The target was flavodoxin from Cryobacterium, with this sequence: MDSFVRHIRKVEPVRVAVVCASHYGATRGIAERIAAELALAGLTVRVYDAAEPPHAEDVAGVDAFVIGSAVYMGHWLRDATTFVRRYQPTLLEHPVWLFSSGPLGTPATDAEATDILADTVPAEIIDFDSTVRPVGHRVFFGAIDPDSLSLAHRTIRRFPGAAEKIPAGDFRDWPQVEAWAREIARSLVKPAA

The starting minibinder had this sequence: PTVEEKMNEVIDYTKERYELTFEDGMTWYMMLDELEYEIGEENITDEHIRAFKKRFENYLRNR

Here is the predicted structure of the unmutated complex.
């Protein structure tokens, strides 16, 4: 099999669609940081909400996909899953990276953080490994803005212990997000042998 | 679809994917989050929240 680099010529910038599903903005923020890093590497990048995905004509012009979702109790959000399944034939023809955002809080050690991230593999990823064959999947810590809580967060905080289970704060590891985005960029602009 | 119809849809969707429990609040949080996302916070009243919780509690008691 020839390298994907041989199918992506350097005469024109590589076009990347970053598609995400996010209820509260934390996952959207990760998608935007990934897009910013890809753009710094010289790629043409656009961020889409999975609920308002690119039109078929926009998808046809895309060279690579980065698709992410918030994770609730082991599952991607419905909008992200729907996007992947709807566009599966196109996604299978291009390199695809997947990411997930779910864990909250500050782990006491690097080993604990690694365990938490490993335990946060969404059920949908197993299916996508065979049906879309992504280049990779990465899990990141998320965030809940304490100054802009949703109705669901405000309601649940009336229950004892909710703050410990769903802590508010920004736990995102921006160096990890940026490093992963640079890895993607290197894969897309890497010369063929 | 009405708010009531969406409440039933969310309960049906959630019970297919998760082991439902009343006690730790996470299932309730997730169900309310789905309802809020589908219909918008501005369309959900305190009466809707009480009705939604009661439907969920009735489901758990009768399963």
């Amino acid at each position: 099999m020839d390298s994907f680099v041989r199918h992506i010529r350097k005469v024109e910038p590589v076009r990347v669609a970053v598609v995400c599903a996010s209820h509260y903005g934390a996952t959207r923020g990760i998608a935007e940081r990934i897009a910013a890093e890809l753009a710094l590497a010289g790629l043409t990048v656009r961020v889409y909400d999975a609920a308002e995905p690119p039109h078929a004509e926009d998808v046809a012009g895309v060279d690579a996909f980065v698709i992410g979702s918030a994770v609730y109790m082991g599952h991607w959000l419905r909008d992200a899953t729907t996007f992947v399944r709807r566009y599966q034939p196109t996604l299978l023809e291009h390199p695809v990276w997947l990411f997930s955002s779910g864990p909250l809080g500050t782990p006491a050690t690097d080993a604990e953080a690694t365990d938490i991230l490993a335990d946060t593999v969404p059920a949908e990823i197993i299916d996508f490994d065979s049906t879309v064959r992504p280049v990779g999947h990465r899990v990141f810590f998320g965030a809940i803005d304490p100054d802009s809580l949703s109705l669901a967060h405000r309601t649940i905080r009336r229950f004892p212990g909710a703050a410990e289970k769903i802590p508010a704060g920004d736990f995102r590891d921006w160096p990890q997000v940026e490093a992963w985005a640079r890895e993607i960029a290197r894969s897309l602009v890497k010369p063929a042998a | 679809p009405t708010v009531e119809e969406k409440m039933n849809e969310v309960i049906d969707y959630t019970k297919e994917r998760y082991e439902l429990t009343f006690e730790d609040g996470m299932t309730w949080y997730m169900m309310l989050d789905e309802l809020e996302y589908e219909i918008g916070e501005e369309n959900i009243t305190d009466e809707h929240i009480r009705a939604f919780k009661k439907r969920f509690e009735n489901y758990l008691r009768n399963r």

All the structures and binding outcomes described here were computed predictions, not experimental measurements.

The first mutant had glutamine in place of the binder's Asp24 and serine in place of Glu41, and it ranked worse than the starting design, our reference. Asp24, in helix 2, had only grazed the target's Lys165, while Glu41, in a loop, lay against target Leu151 and formed a salt bridge with Arg154. No reliable pose emerged, but serine is short and uncharged, so losing that bridge may have mattered.

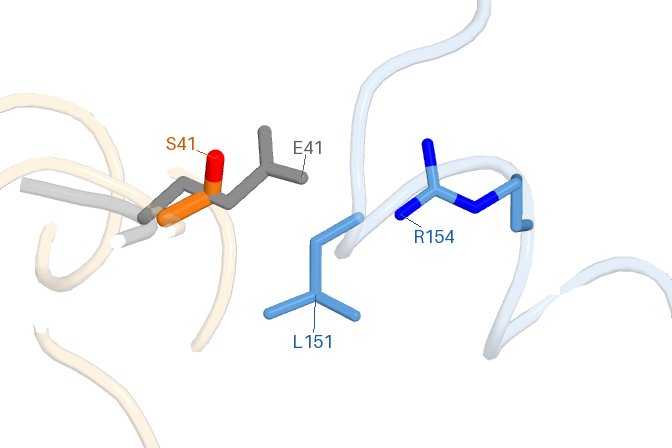
Serine in place of Glu41 near target Leu151 and Arg154, with the old side chain gray, the new one orange and target residues blue. In every panel, a dashed line is a polar contact in that particular model; a bond that most other predictions lack is treated as absent in the text.

With tyrosine in place of Met26 and threonine in place of Tyr37, both in helix 2, predicted affinity decreased sharply. Met26 had rested on the target's Ile166, and Tyr37 had touched target His23 and hydrogen-bonded to Asp79. The mutant could not be placed with confidence. A rigid ring may have fitted less readily than flexible methionine, or threonine may have fallen short of tyrosine's partners.

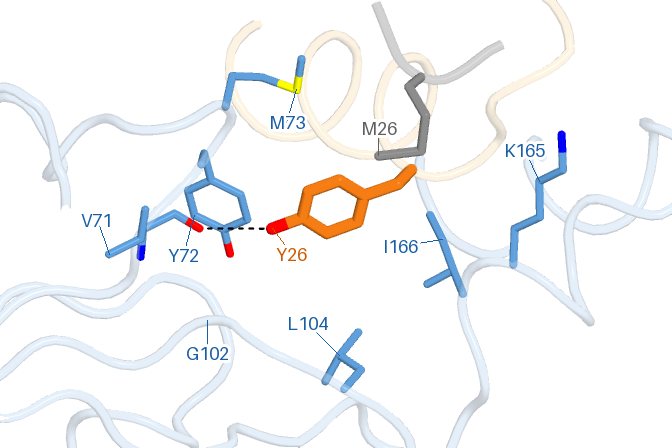
Tyrosine in place of Met26, with target residues including Tyr72, Met73 and Ile166.

Phenylalanine in place of Glu36, together with valine in place of Glu41, scored far below the reference. Glu36, in helix 2, had lain against the target's Ser150 and Leu151 and hydrogen-bonded to the backbone of Leu151 and Ala152. The pose became uncertain, but neither hydrophobic side chain could have supplied those bonds or the salt bridge to Arg154.

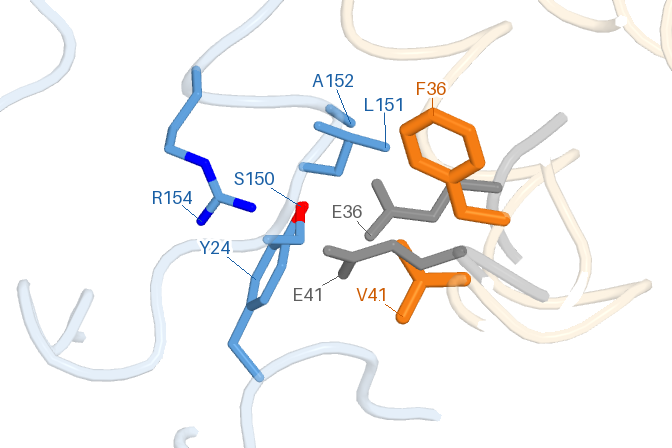
Phenylalanine in place of Glu36 and valine in place of Glu41, near target Ser150, Leu151, Ala152 and Arg154.

Putting phenylalanine in place of both Met26 and Tyr37 gave a poorer predicted binder, with no dependable pose. Position 37 kept its ring but lacked the hydroxyl for bonding to the target's Asp79. Position 26 again carried a ring where methionine had met target Ile166, so either mutation could have been responsible.

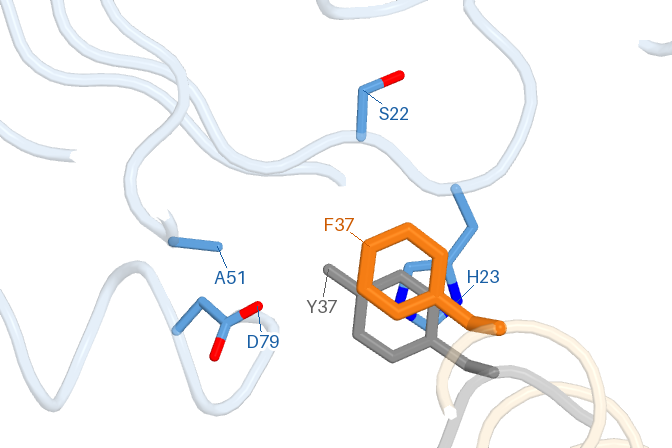
Phenylalanine in place of Tyr37, near target Ser22, His23 and Asp79.

The predicted effect of glutamine in place of Arg17 and alanine in place of Glu38 was negative. Arg17, in helix 1, had packed against and hydrogen-bonded to the target's His75 and formed a salt bridge with Glu124. Glu38, in helix 2, had merely brushed target Arg78. Without a trustworthy pose, the loss of arginine's charge and reach was only the likelier explanation.

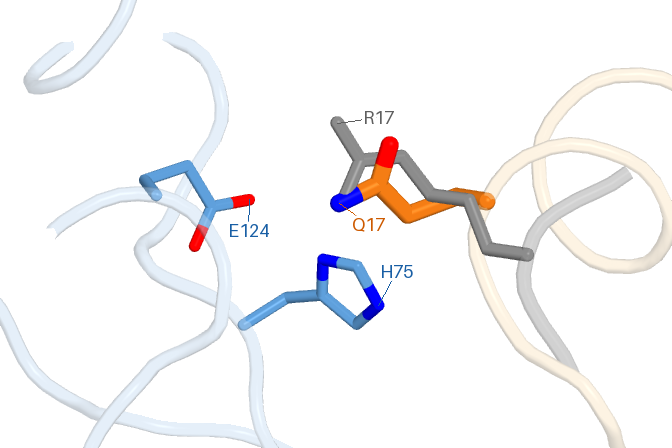
Glutamine in place of Arg17, overlaid on the earlier design's pose, with target His75 and Glu124.

A mutant with methionine in place of Tyr29 and isoleucine in place of Leu32, both in helix 2, ranked worse. Tyr29 had nestled among the target's Tyr72, Ala152, His153, Ile156 and Ile166, hydrogen-bonding to His153, while Leu32 touched Ala152 and Thr155. The new arrangement was unresolved, though methionine may have filled that largely hydrophobic pocket less well than a flat ring.

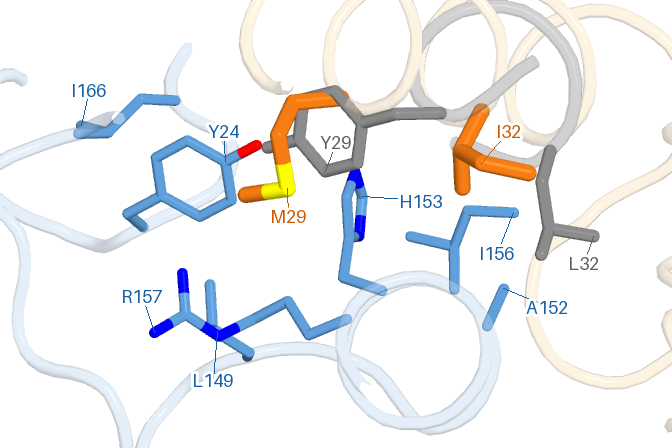
Methionine in place of Tyr29 and isoleucine in place of Leu32, near target Ala152, His153, Ile156 and Ile166.

Arginine in place of Met30, again with isoleucine in place of Leu32, scored level with the reference, which was retained. Met30, in helix 2, had touched the target's Tyr72 and Met73. In a shifted pose, arginine kept the Met73 contact and hydrogen-bonded to the backbone of Tyr72, His75 and Trp76, while isoleucine met Ala152, His153 and Ile156. Gains may have balanced losses, such as binder Trp28 leaving target Phe159. Isoleucine's tolerance here also cast suspicion on methionine at 29 in the previous mutant.

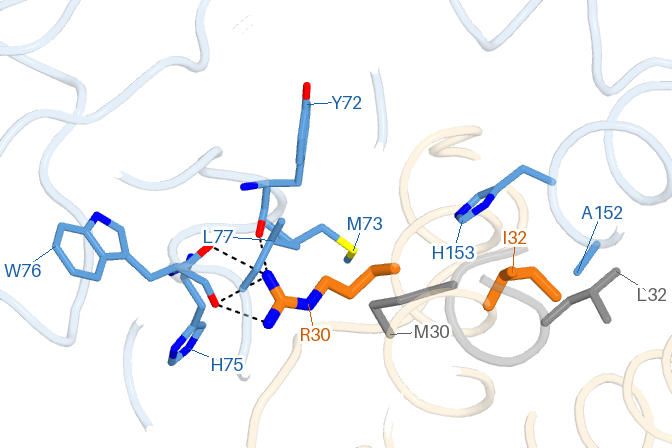
Arginine in place of Met30 and isoleucine in place of Leu32, with target residues including Met73, His75, Trp76 and Ala152.

Asparagine in place of Tyr29 and lysine in place of Glu34 made a much poorer predicted binder, with no credible pose. Glu34, in helix 2, had hardly reached the target's His23 and Leu77. Its charge reversal may have contributed, but a small polar residue in the pocket by target Ile156 seemed the greater liability.

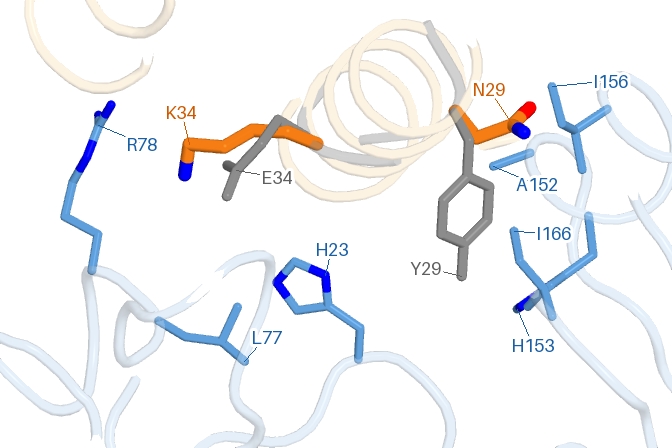
Asparagine in place of Tyr29 and lysine in place of Glu34, overlaid on the earlier design's pose, near target His23, Leu77, His153 and Ile156.

Predicted affinity decreased with tryptophan in place of Met26 and aspartate in place of Glu41. The binding geometry was again uncertain. Aspartate preserved the charge but may have been too short for the target's Arg154, and tryptophan may have been too bulky beside Ile166.

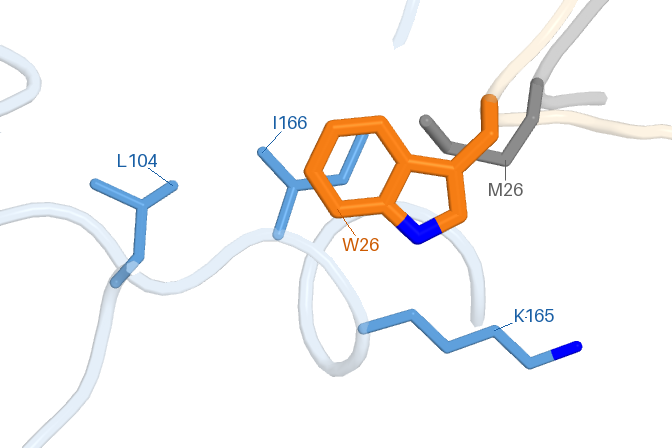
Tryptophan in place of Met26, near target Leu104, Lys165 and Ile166.

Valine in place of Ile11, combined with phenylalanine in place of Tyr29, scored far above the reference and replaced it. Ile11, in helix 1, had made no lasting contact, whereas valine lay against the target's Arg158 and Phe159. Phenylalanine stayed among target Tyr72, Ala152, His153 and Ile156, giving up the His153 hydrogen bond and the Ile166 contact. The binder also shifted: its Val3 and Glu4 reached target Leu151, while its Tyr13 left Arg78 and its Arg17 lost the bridge to Glu124. A ring without a hydroxyl may have suited the pocket better, but the two mutations could not be credited separately.

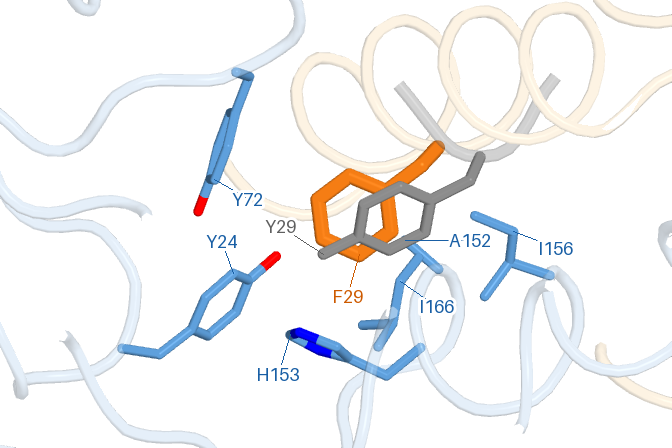
Phenylalanine in place of Tyr29, among target residues including Tyr72, Ala152, His153 and Ile156.

On this new reference, alanine in place of Gly25 and glutamate in place of Tyr37 had a negative predicted effect. Gly25, in helix 2, had skimmed the target's Ile156 and Phe159, and alanine now packed against both. Glutamate kept tyrosine's contact with target His23 and added a hydrogen bond, but brought its negative charge near Asp79. That repulsion plausibly outweighed the gains.

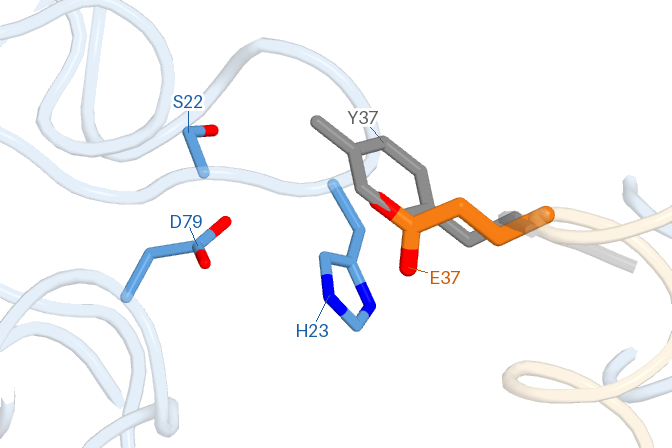
Glutamate in place of Tyr37, near target Ser22, His23 and Asp79.

Restoring isoleucine in place of Val11, with leucine in place of Glu41, ranked far worse and left no convincing pose. The larger isoleucine may have crowded the target's Arg158 and Phe159, where valine had fitted. Leucine, though suited to target Leu151, could not replace the salt bridge to Arg154.

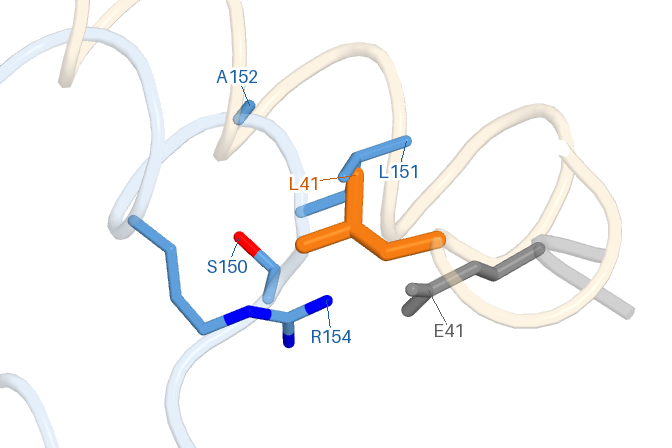
Leucine in place of Glu41, overlaid on the earlier design's pose, near target Leu151 and Arg154.

With histidine in place of Glu23 and lysine in place of Gly25, predicted affinity increased, and this mutant became the reference. In helix 2, histidine settled against the target's Met73, which glutamate had scarcely touched. Lysine lay along target Ile156 and Phe159 and hydrogen-bonded to the backbone of Pro160, a good use of a long nonpolar stem with a polar tip. The binder's Thr14 and Lys15 also gained contact with Phe159, although Lys15 lost a backbone hydrogen bond to target Arg158 and sat near its like charge. Either mutation, or both, could have produced the improvement.

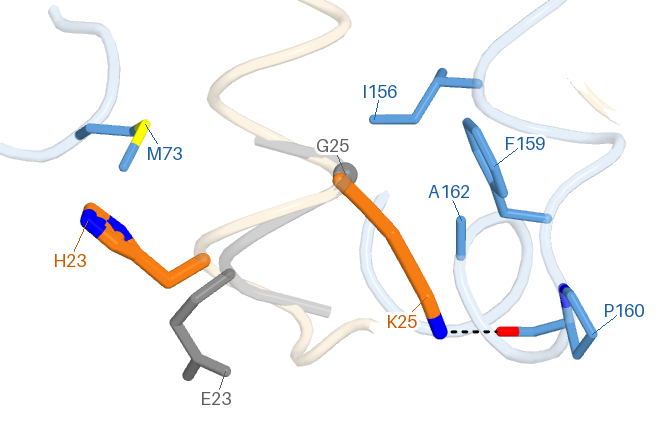
Lysine in place of Gly25 and histidine in place of Glu23, with target Met73, Ile156, Phe159 and Pro160.

Phenylalanine in place of Leu32 and leucine in place of Glu36 scored below that reference. The ring kept Leu32's contacts with the target's Leu151, Ala152 and Thr155. Leucine at 36 touched Leu151 and Ala152 but could not hydrogen-bond to their backbone, and the binder's Glu41 lost its bridge to Arg154. Those polar losses probably counted for more than the hydrogen bonds regained elsewhere.

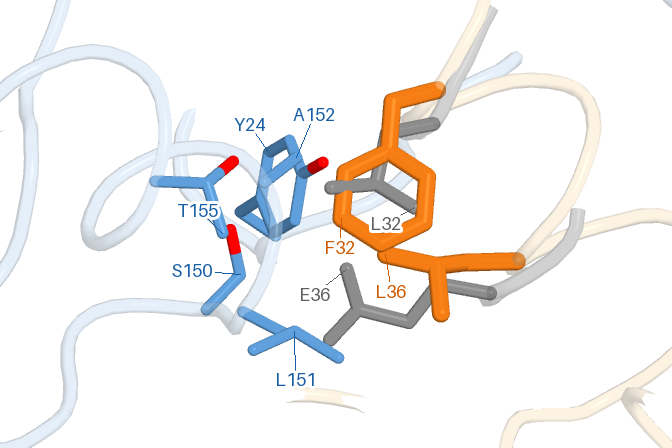
Phenylalanine in place of Leu32 and leucine in place of Glu36, near target Ser150, Leu151, Ala152 and Thr155.

Alanine in place of Lys15, also with phenylalanine in place of Leu32, ranked about equally with the reference, which stood. In helix 1, alanine still touched the target's Phe159 and removed the like charge beside Arg158. Phenylalanine met target Leu151 and Ala152 but no longer Thr155. Unless the two effects cancelled, the ring was tolerated, pointing to the loss of Glu36 as the previous mutant's weakness.

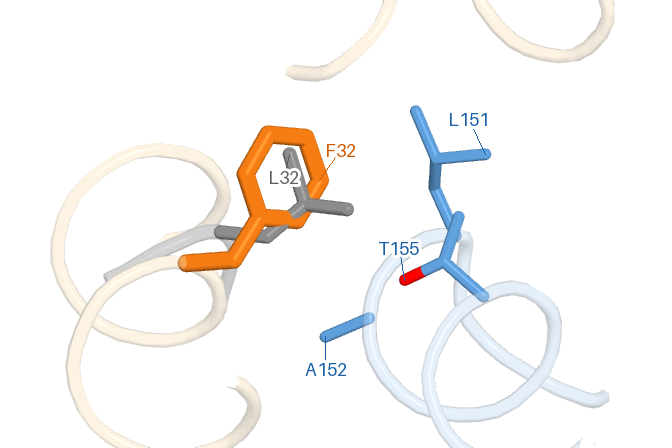
Phenylalanine in place of Leu32, near target Leu151, Ala152 and Thr155.

Returning to glycine in place of Lys25 and tyrosine in place of Phe29 had a strongly negative predicted effect. No pose could be trusted. Glycine had no side chain to cover the target's Ile156 and Phe159 or reach Pro160, and tyrosine brought back the hydroxyl. Because glycine had served in an earlier reference, tyrosine seemed likely to account for part of the drop.

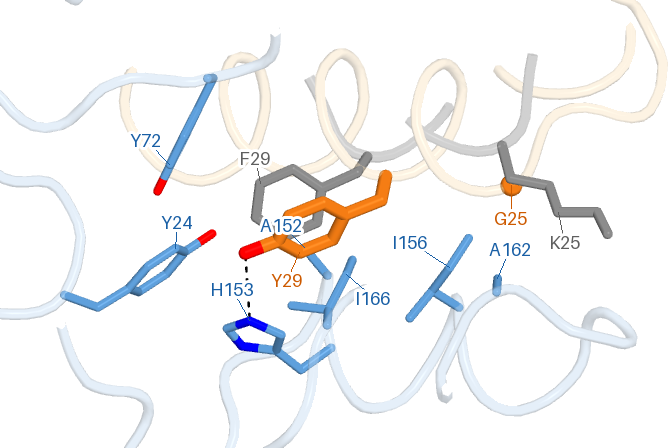
Tyrosine in place of Phe29 and glycine in place of Lys25, with target residues including Tyr72, His153 and Ile156.

Glutamate in place of Asp12 and tyrosine in place of Asp33 gave a far poorer predicted binder. Position 12, in helix 1, kept its salt bridge with the target's Arg158. Asp33, in helix 2, had hydrogen-bonded to target His23 and Tyr24. Tyrosine still touched both but bonded to Tyr72 instead, suggesting that the compact carboxylate's bonds were worth more than added bulk.

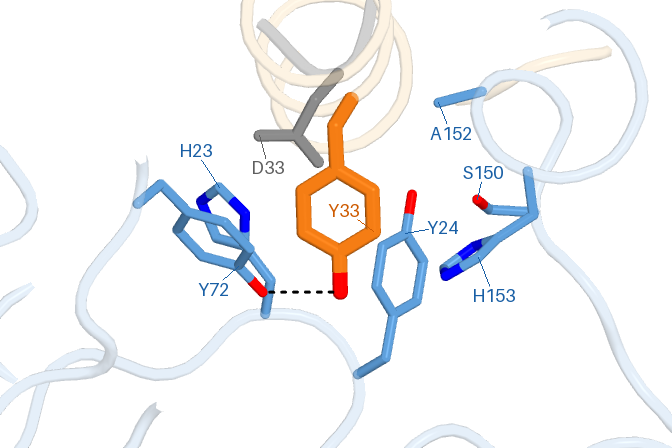
Tyrosine in place of Asp33, with target residues including His23, Tyr24 and Tyr72.

The best design overall carried Val11, His23, Lys25 and Phe29, and it ranked far better than the start, with a confidently modelled interface. Its sequence was: PTVEEKMNEVVDYTKERYELTFHDKMTWFMMLDELEYEIGEENITDEHIRAFKKRFENYLRNR

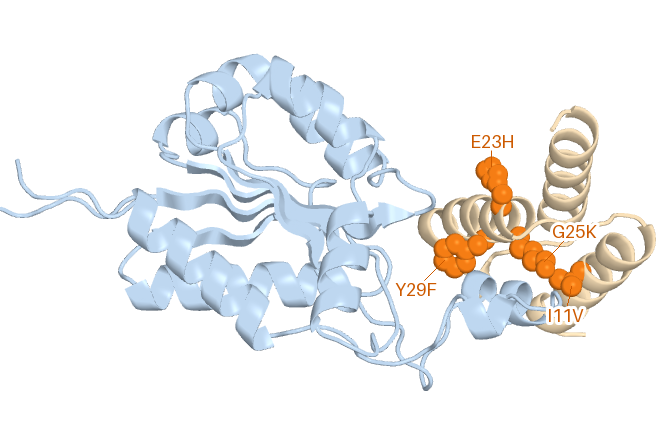
The final complex, with the target pale blue, the binder pale orange and side chains that differ from the start as orange spheres.

The predictions favored a nonpolar core bordered by well-placed polar groups, although paired mutations left each position's contribution an inference. At the core, they favored phenylalanine at binder position 29, among target Tyr72, Ala152, His153 and Ile156. Around target Phe159, they favored compact valine at 11 and long lysine at 25, alongside the binder's Trp28. Histidine at 23 and flexible methionine at 26 covered target Met73, while position 32 accepted several hydrophobic shapes.

At the edges, they favored binder Asp33 for target His23 and Tyr24, binder Glu36 for the backbone of Leu151 and Ala152, and binder Glu41 for Arg154, with Tyr37 kept beside target His23. They argued against hydrophobic replacements for those acidic residues, a shorter side chain at 41, rings at 26, a nonaromatic residue at 29, and a negative charge at 37 near the target's Asp79.